# Antibody mutations at an acidic surface of XisI

This site on the XisI protein from Gammaproteobacteria poses a problem of polarity. Acidic side chains and exposed backbone lie beside hydrophobic residues, and a binder that displaces water from the polar groups must offer them new partners.

Target sequence: MQHIEQYLMSCRELTAFCSQNGWIDKDTLCYEILEENDHHVIAFVQFDEIIMEGSGRIAGRIPCQGRLCLTLDRFGQVSRAELL

Starting antibody Fv: VH: EVQLLESGGGLVQPGGSLRLSCAASGFTFSSHMMSWVRQAPGKGLEWVSSISKSGSSTYYADSVKGRFTISRDNSKNTLYLQMNSLRAEDTAVYYCARRPGSSIGSNRGRPVWGQGTTVTVSS VL: QAVLTQPASLSASPGASASLTCTLRSGISVGFYIMYWYQQKPGSPPQYLLRYFSDSNKQQGSGVPSRFSGSKDASANAGILLISGLQSEDEADYYCMIHLGIVLVFGGGTKLTVL

In silico complex, binder last:
């Protein structure tokens, strides 16, 4: 479980759920485990995407969500993530 | 045991202010997004406000924007709601709620609510 | 336009079944959301009943009888709470909820009467 959260907090695959430049507010990241076995984890994730103006100011936020399939190696570590 | 305990409700005149507190225990408070939800007498549940884990992002229902301020002190495991310019329609039981699914391995998919604190806005 | 719509009231007989619907607004598909269900009895806070994403991805709340179950009707764009074998103690208000990002969205609630 801690390995899943650590992976999700640094996971670039989350940018695929963004509608724009993929600026992810990790402070808003939530997940739920939908399925788990020795080979994979399916996670439902939700977070806000931060929209930046050219000035560097925050212009807005977009709610994002999706599902990831996290493949586990023989040591139980995430070896890859696939969007669902 | 995971517990949320609201306090600070009371009787207040229109235009007045109140500050609600919610004391959290039994879980890692700083790992959870938190919300306030209210219920007016005889009415349904209404989301009021939410706050991110660190408190850097806050969200408000249109009915309270500009009048209410959500905040948290993670060192004290406490959620707050500052309510200003109160109106009769703000009369409700206010619940503190923990967002489900934010914490590894504990009560997955389980929302946690307090027992509520009552705010009455009346002349 | 409400995001979640529930009928205001529903009546059913003891021993029968009640099917409580929670319909999502056009443009928001029920298939993409975990639907949460709460029961509220007079004078008490809401109590978590269950959540439903799919038949393989669901959870019963602690101590919640198995006669409470969740499902979805994709053609109606709705989540469904089924209560079978109705008992007088099931008379309560029932709320559905989804997360739209950080925001909690509730239905208006259904008052279930057991007659």
């Amino acid at each position: 479980m801690q390995h899943i959260e650590q992976y999700l907090m640094s996971c670039r695959e989350l940018t695929a759920f963004c509608s724009q430049n993929g600026w992810i507010d990790k402070d808003t990241l939530c997940y739920e485990i939908l399925e788990e076995n020795d080979h994979h984890v399916i996670a439902f994730v939700q977070f806000d995407e931060i929209i930046m103006e050219g000035s560097g100011r925050i212009a807005g936020r977009i709610p994002c969500q999706g599902r990831l399939c996290l493949t586990l190696d023989r040591f139980g570590q995430v070896s890859r993530a696939e969007l669902l | 045991e995971v517990q949320l305990l609201e306090s600070g409700g009371g009787l207040v005149q229109p235009g007045g202010s109140l500050r609600l507190s919610c004391a959290a225990s039994g879980f890692t408070f700083s790992s959870h997004m938190m919300s306030w939800v209210r219920q007016a007498p005889g009415k349904g549940l209404e989301w009021v406000s939410s706050i991110s884990k660190s408190g850097s992002s806050t969200y408000y229902a249109d009915s309270v924007k500009g009048r209410f301020t959500i905040s948290r002190d993670n060192s004290k495991n406490t959620l707050y709601l500052q309510m200003n310019s109160l109106r009769a329609e703000d009369t409700a039981v206010y619940y503190c709620a923990r967002r489900p699914g934010s914490s590894i391995g504990s009560n997955r998919g389980r929302p946690v609510w307090g027992q509520g604190t009552t705010v009455t806005v009346s002349s | 336009q409400a995001v979640l719509t529930q009928p205001a009231s529903l009546s059913a007989s003891p021993g029968a079944s009640a099917s409580l619907t929670c319909t999502l607004r056009s443009g928001i598909s029920v298939g993409f959301y975990i639907m949460y269900w709460y029961q509220q009895k007079p004078g008490s806070p809401p109590q978590y009943l269950l959540r439903y994403f799919s038949d393989s991805n669901k959870q019963q709340g602690s101590g919640v009888p198995s006669r409470f179950s969740g499902s979805k009707d994709a053609s109606a764009n709705a989540g469904i709470l089924l209560i079978s074998g109705l008992q007088s103690e099931d008379e309560a208000d029932y709320y559905c909820m989804i997360h739209l990002g950080i925001v909690l969205v509730f239905g208006g609630g259904t008052k279930l009467t057991v007659l």

All structures and binding outcomes here are computational predictions, not assay results. Numbering is sequential along each chain. The starting design is the first running best, and each mutant is built on the running best and compared with it.

## 1. Heavy-chain Ser57Asp

Due to heavy-chain Ser57Asp, the predicted interaction is undermined. The serine hydrogen-bonds to target Asp25 and Arg61, whereas the aspartate cannot be placed reliably. Repulsion from Asp25 is plausible but uncertain. Serine stays.

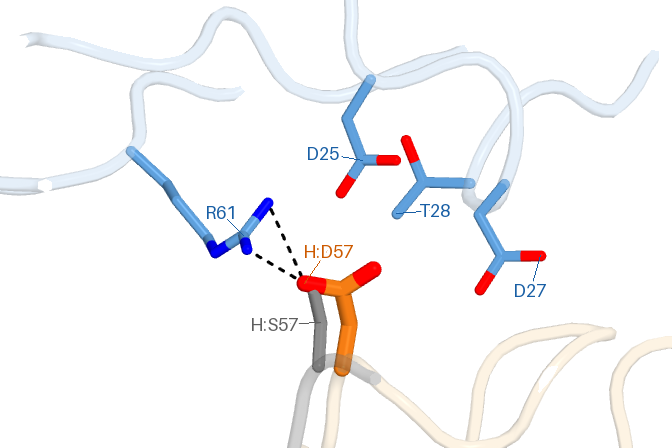
Heavy-chain Ser57Asp, with the old side chain gray, the new one orange, and target Asp25, Asp27, Thr28 and Arg61 blue. Each close-up shows one of several predicted models, with close polar atoms joined by dashes; the discussion ignores those that don't recur across predictions.

## 2. Heavy-chain Gly101Asn, light-chain Gly101Ser

With heavy-chain Gly101Asn and light-chain Gly101Ser, predicted binding improves. The asparagine hydrogen-bonds to the backbone of target Tyr31, as the glycine did, and also rests against that residue. The serine turns a marginal contact into hydrogen bonds with target Asp48 and the Phe47 backbone, plus packing against Pro63.

Heavy-chain Ser102 also gains a backbone bond to target Tyr31, and heavy-chain Arg108 a salt bridge to target Glu5. Both mutations are carried forward, their contributions unresolved.

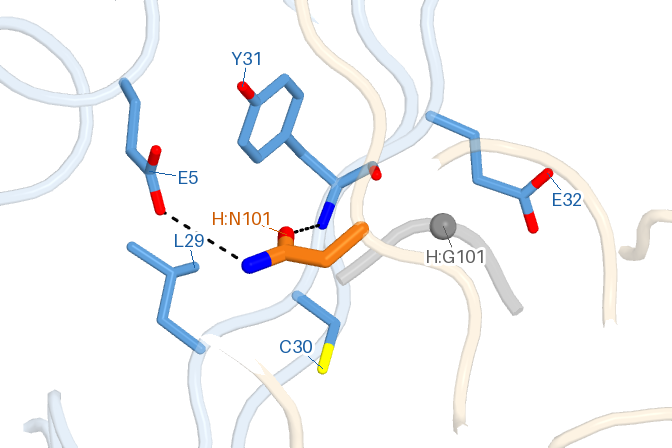
Heavy-chain Gly101Asn beside target Cys30, Tyr31 and Glu32.

## 3. Heavy-chain Ser102Asn, light-chain Ser56His

According to the prediction, the mutant with heavy-chain Ser102Asn and light-chain Ser56His binds worse than the running best. The asparagine keeps the backbone bond to target Tyr31, and the histidine, like its predecessor, only grazes target Leu34. Light-chain Phe53 loses contact with target Arg67, but the contacts otherwise explain little. Neither mutation is kept.

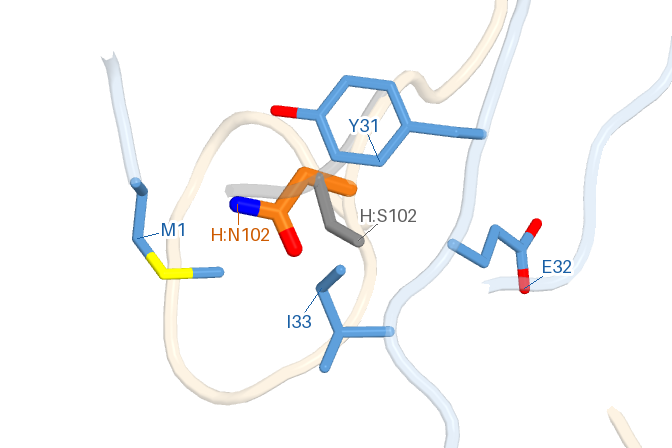
Heavy-chain Ser102Asn with target Tyr31, Glu32 and Ile33.

## 4. Light-chain Phe32Asp and Phe53Tyr

Due to light-chain Phe32Asp and Phe53Tyr, the modelled interaction is reinforced. Position 32 bonds to target Gln65 through its own backbone with either side chain. The tyrosine retains contact with target Leu34 and Arg67, reaches Phe44 and adds a hydrogen bond to Arg67. The visible gains lie at position 53, although the pairing prevents assigning credit. Both are carried forward.

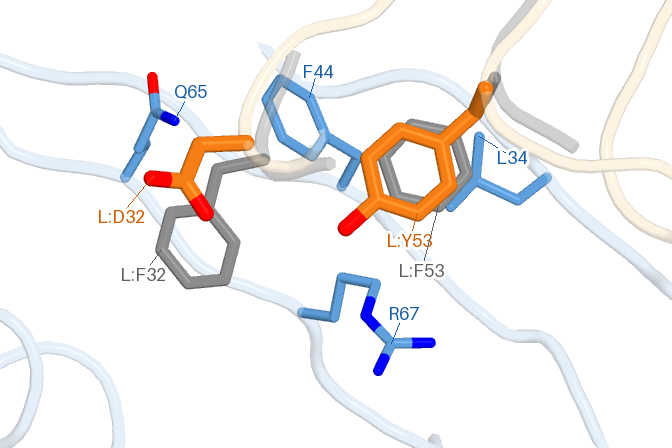
Light-chain Phe53Tyr and Phe32Asp with target Leu34, Phe44, Gln65 and Arg67.

## 5. Heavy-chain Ser103Tyr

The mutation here is heavy-chain Ser103Tyr: predicted binding holds. The serine makes only glancing contacts, while the tyrosine lies against target Met1, Ile33 and Glu36, and heavy-chain Ser102 gains a backbone bond to target Ile33. The added contact brings no evident benefit, and serine stays.

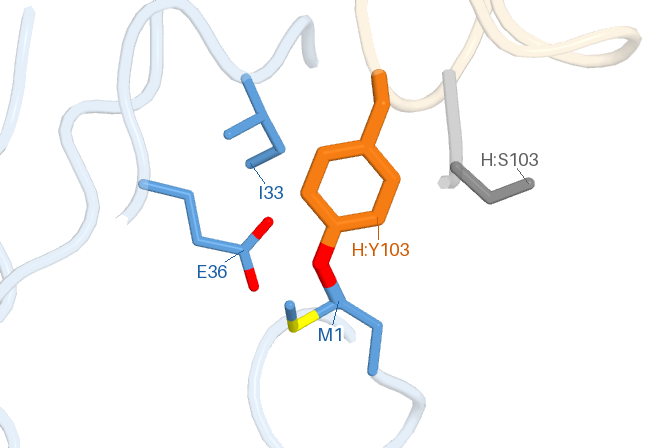
Heavy-chain Ser103Tyr near target Met1, Ile33 and Glu36, with the old binder overlaid on the new pose.

## 6. Heavy-chain Ser102Pro, light-chain His99Trp

The mutant with heavy-chain Ser102Pro and light-chain His99Trp is predicted to bind worse than the running best. Proline still touches target Tyr31 and Ile33 but loses serine's hydrogen bonds to both, and heavy-chain Asn101 also releases Tyr31. The tryptophan preserves the backbone bond to target Gln46. Proline, lacking both an amide hydrogen and a hydroxyl, is the likelier cause. Both are dropped.

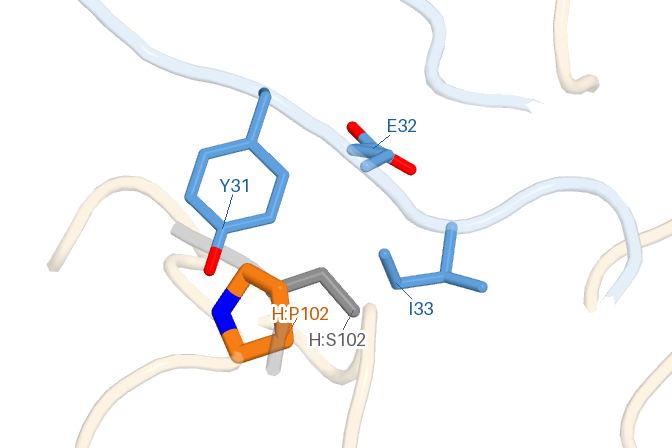
Heavy-chain Ser102Pro beside target Tyr31, Glu32 and Ile33.

## 7. Heavy-chain Lys53Val, light-chain Ile102Phe

Due to heavy-chain Lys53Val and light-chain Ile102Phe, the computed interaction is severely undermined. Lysine hydrogen-bonds to the backbone at target Asp27 and Leu29, whereas valine merely brushes Asp27. The phenylalanine extends isoleucine's contact with target Thr28 to Phe47 and Asp48, but heavy-chain Met33 loses Thr28 and the light chain loses contacts with target Gln65. Missing bonds and crowding may both contribute. Neither is kept.

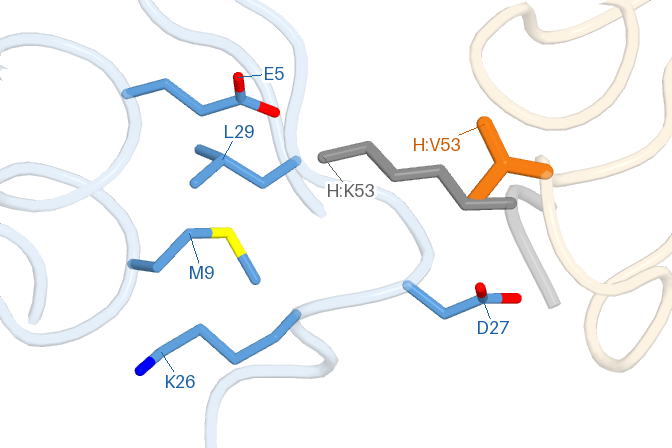
Heavy-chain Lys53Val with target Lys26, Asp27 and Leu29.

## 8. Heavy-chain Ser54Arg, light-chain Tyr53Phe

With heavy-chain Ser54Arg and light-chain Tyr53Phe, predicted binding holds. Arginine replaces serine's side-chain hydrogen bond to target Asp27 with a salt bridge. Phenylalanine keeps tyrosine's packing but loses the hydrogen bond to target Arg67. The effects may cancel, or both may be small. The running best is unchanged.

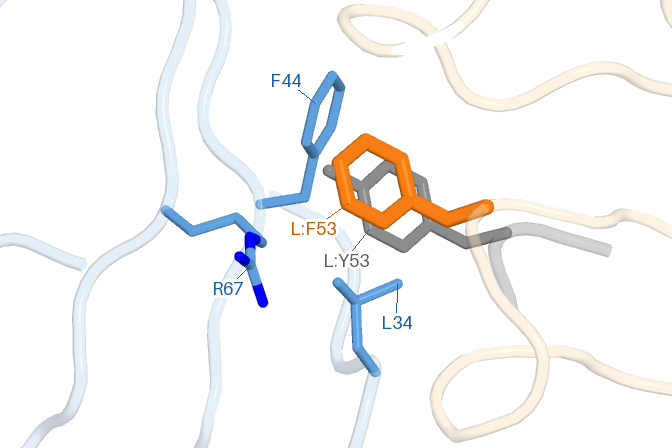
Light-chain Tyr53Phe among target Leu34, Phe44 and Arg67.

## 9. Heavy-chain Ser31His, light-chain Arg51His

According to the prediction, the mutant with heavy-chain Ser31His and light-chain Arg51His binds worse than the running best. Heavy-chain position 31 remains peripheral, near target Glu5. The framework arginine forms a salt bridge with target Glu32 and a hydrogen bond to the Ile33 backbone. Histidine, shorter and mostly neutral, makes neither, which probably explains the decline. Both are discarded.

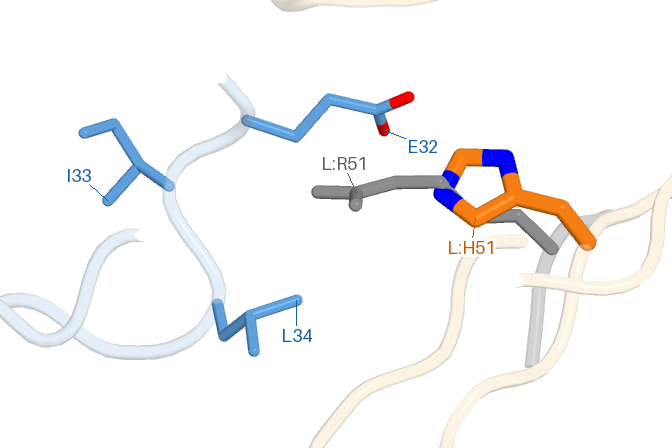
Light-chain Arg51His with target Glu32, Ile33 and Leu34.

## 10. Light-chain Arg51Asn and Ser101Arg

Due to light-chain Arg51Asn and Ser101Arg, the predicted interaction is undermined. Asparagine makes no lasting contact, so the salt bridge to target Glu32 disappears again. The new arginine touches target Pro63 without reproducing serine's bond to Asp48, and light-chain packing against target Phe44 is lost. Either mutation could be responsible, and neither is kept.

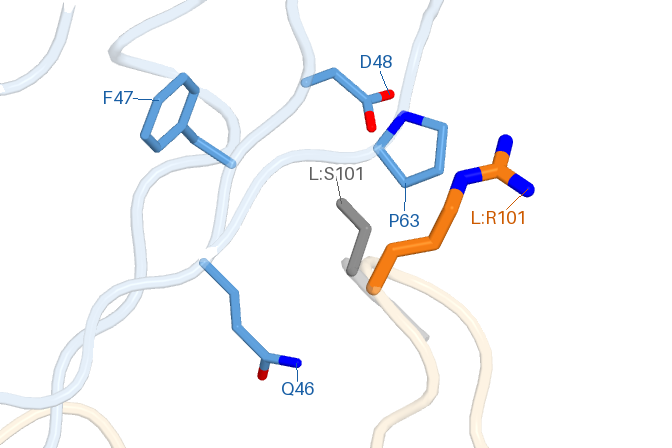
Light-chain Ser101Arg near target Phe47, Asp48 and Pro63.

## 11. Light-chain Asn57Lys and Ser101Leu

The mutations here are light-chain Asn57Lys and Ser101Leu: modelled binding worsens sharply. Lysine preserves the bond to the target Leu34 backbone and adds contact with Glu35. Leucine gains a backbone bond to target Gln46 but forfeits the bond to Asp48, and packing against Phe44 again lapses. The parallel with the arginine mutant suggests that light-chain position 101 suits a small polar residue. Both are dropped.

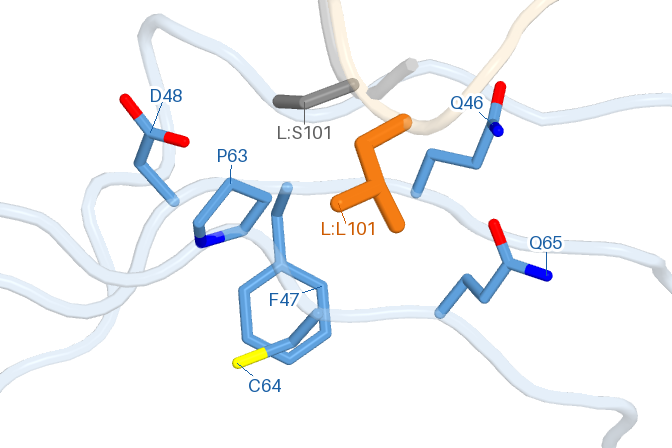
Light-chain Ser101Leu with target Gln46, Asp48, Pro63 and Gln65.

## 12. Heavy-chain Lys53Pro and Asn101Ser

The mutant with heavy-chain Lys53Pro and Asn101Ser is expected to bind worse than the running best. Proline stays against target Asp27 but loses lysine's hydrogen bonds to Asp27 and Leu29. Serine, shorter than asparagine, no longer holds target Tyr31. Both changes remove bonds to the target backbone, a plausible cost, and neither is retained.

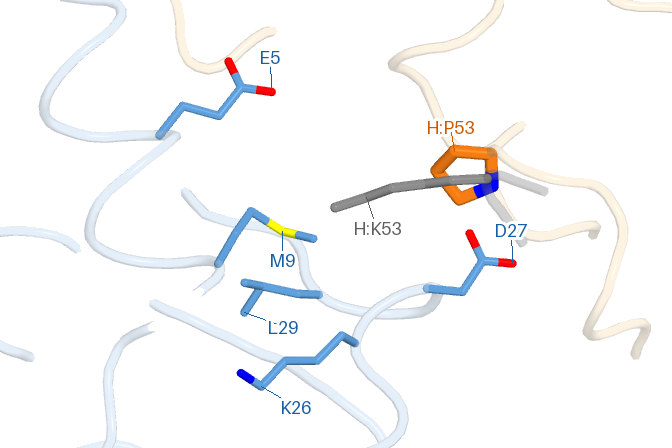
Heavy-chain Lys53Pro beside target Lys26, Asp27 and Leu29.

## 13. Heavy-chain Arg99Leu and Asn101Asp

Due to heavy-chain Arg99Leu and Asn101Asp, the computed interaction is undermined. Leucine gives up arginine's contact with target Cys30 and its hydrogen bond to Gln46. Aspartate touches Cys30 but loses the bond to the Tyr31 backbone, perhaps because a carboxylate cannot donate a hydrogen bond. New light-chain contacts do not make up the difference, and both mutations are discarded.

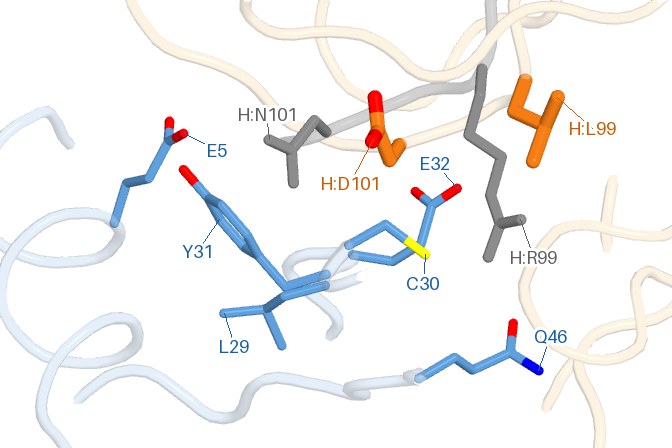
Heavy-chain Asn101Asp and Arg99Leu with target Cys30, Tyr31 and Gln46.

## 14. Heavy-chain Ile104Tyr, light-chain Asn57Ile

With heavy-chain Ile104Tyr and light-chain Asn57Ile, predicted binding holds. The tyrosine trades contacts with target Met1 and Ile4 for packing against Glu32. The new isoleucine stays against target Leu34 but loses asparagine's bond to its backbone. A gain at one site could mask a loss at the other. Neither is adopted.

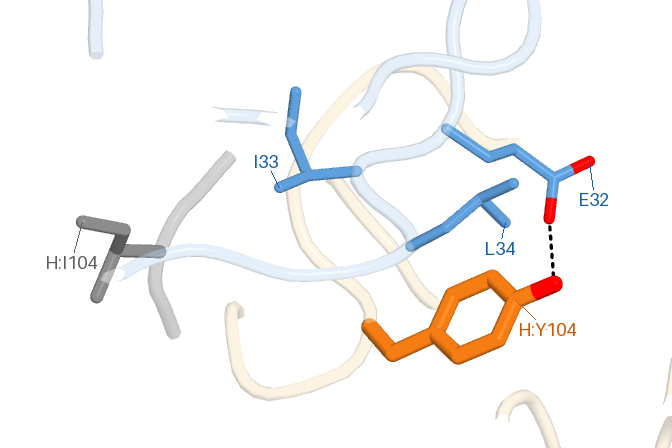
Heavy-chain Ile104Tyr near target Glu32, Ile33 and Leu34, with the old binder overlaid on the new pose.

## 15. Heavy-chain Ser102Leu

According to the prediction, the heavy-chain Ser102Leu mutant binds worse than the running best. Leucine touches target Tyr31 and Ile33 but makes none of serine's hydrogen bonds to them. Together with the asparagine and proline mutants, this single change suggests that a small residue with a free backbone amide fits this strand best. Serine stays.

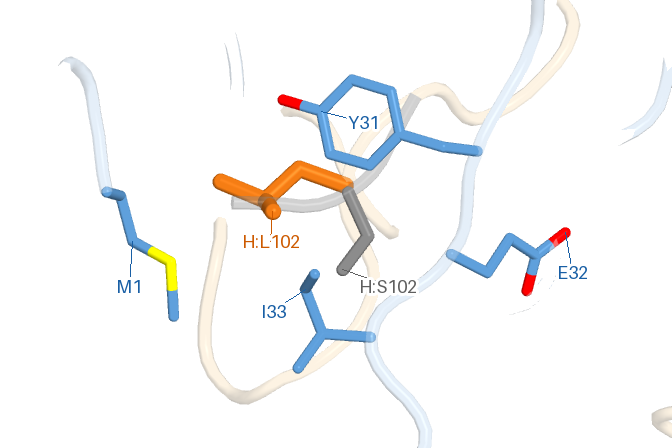
Heavy-chain Ser102Leu with target Tyr31, Glu32 and Ile33.

## 16. Heavy-chain Ile104Trp

Due to heavy-chain Ile104Trp, the predicted interaction is greatly reinforced. Where isoleucine touches target Met1 and Ile4, tryptophan lies against Glu32 and Leu34 and hydrogen-bonds to Glu32. Heavy-chain Ser102 gains a backbone bond to target Ile33, and heavy-chain Ser103 bonds to target Glu36.

The indole appears to suit this mixed patch by offering a donor to the carboxylate and a broad nonpolar face to the leucine. The earlier tyrosine achieves neither. The mutation is carried forward.

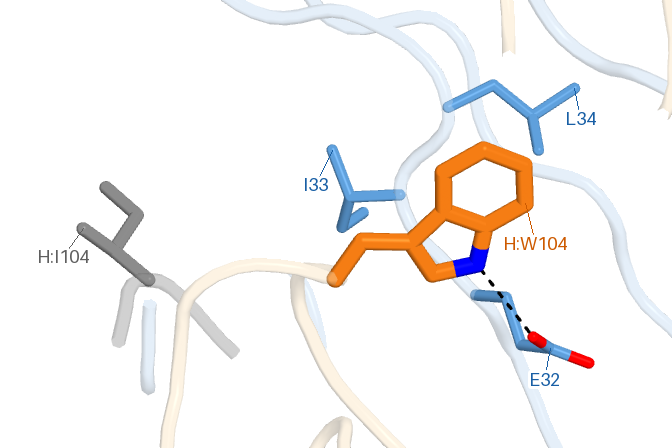
Heavy-chain Ile104Trp near target Glu32, Ile33 and Leu34, with the old binder overlaid on the new pose.

## 17. Heavy-chain Arg99His, light-chain Tyr53His

The mutations here are heavy-chain Arg99His and light-chain Tyr53His: computed binding worsens greatly. The heavy-chain histidine loses arginine's hold on target Cys30 and Gln46, and nearby heavy-chain Asn101 releases target Tyr31. The light-chain histidine keeps target Leu34 but loses Phe44 and Arg67. Both replacements may lack the necessary reach, and neither is kept.

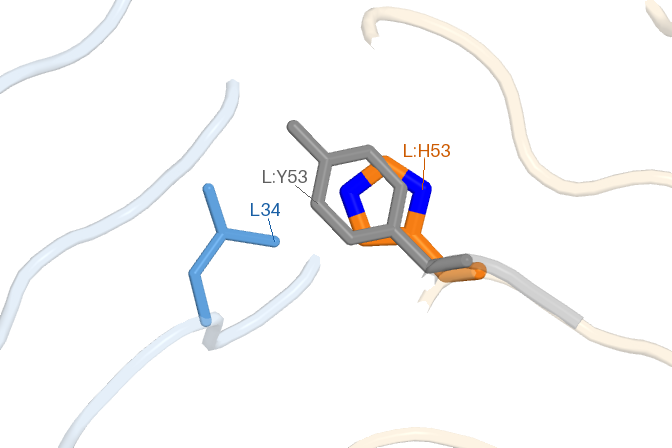
Light-chain Tyr53His near target Leu34, with the old binder overlaid on the new pose.

## The best design and what the target favors

Mutant 16 is the best overall and is predicted to bind far better than the start, with a confidently modelled interface. It carries heavy-chain Gly101Asn and Ile104Trp, and light-chain Phe32Asp, Phe53Tyr and Gly101Ser.

Final sequence: VH: EVQLLESGGGLVQPGGSLRLSCAASGFTFSSHMMSWVRQAPGKGLEWVSSISKSGSSTYYADSVKGRFTISRDNSKNTLYLQMNSLRAEDTAVYYCARRPNSSWGSNRGRPVWGQGTTVTVSS VL: QAVLTQPASLSASPGASASLTCTLRSGISVGDYIMYWYQQKPGSPPQYLLRYYSDSNKQQGSGVPSRFSGSKDASANAGILLISGLQSEDEADYYCMIHLSIVLVFGGGTKLTVL

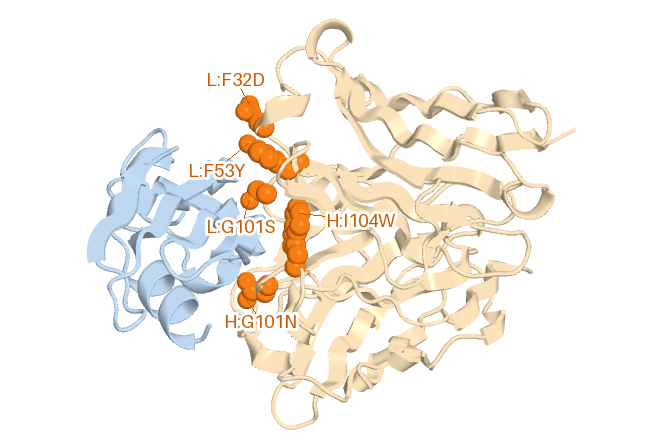
The final complex, with the target pale blue, the binder pale orange and side chains that differ from the start as orange spheres.

The predictions favor a binder that satisfies the target strand from Tyr31 to Leu34. Heavy-chain Asn101 and a small Ser102 bond to its backbone, while heavy-chain Trp104, the clearest single gain, joins light-chain Tyr36 and the positive Arg51 around target Glu32.

Elsewhere they favor serines and Lys53 in the heavy-chain loop around target Asp27, a long donor such as heavy-chain Arg99 for target Gln46, and a small hydroxyl at light-chain position 101 for target Asp48. Tyrosine, or possibly phenylalanine, at light-chain position 53 covers target Leu34, Phe44 and Arg67.

They disfavor an acid beside target Asp25, shorter replacements for the contacting arginines, and proline or aliphatic residues where hydrogen bonds are made, although many of these preferences rest on paired mutations.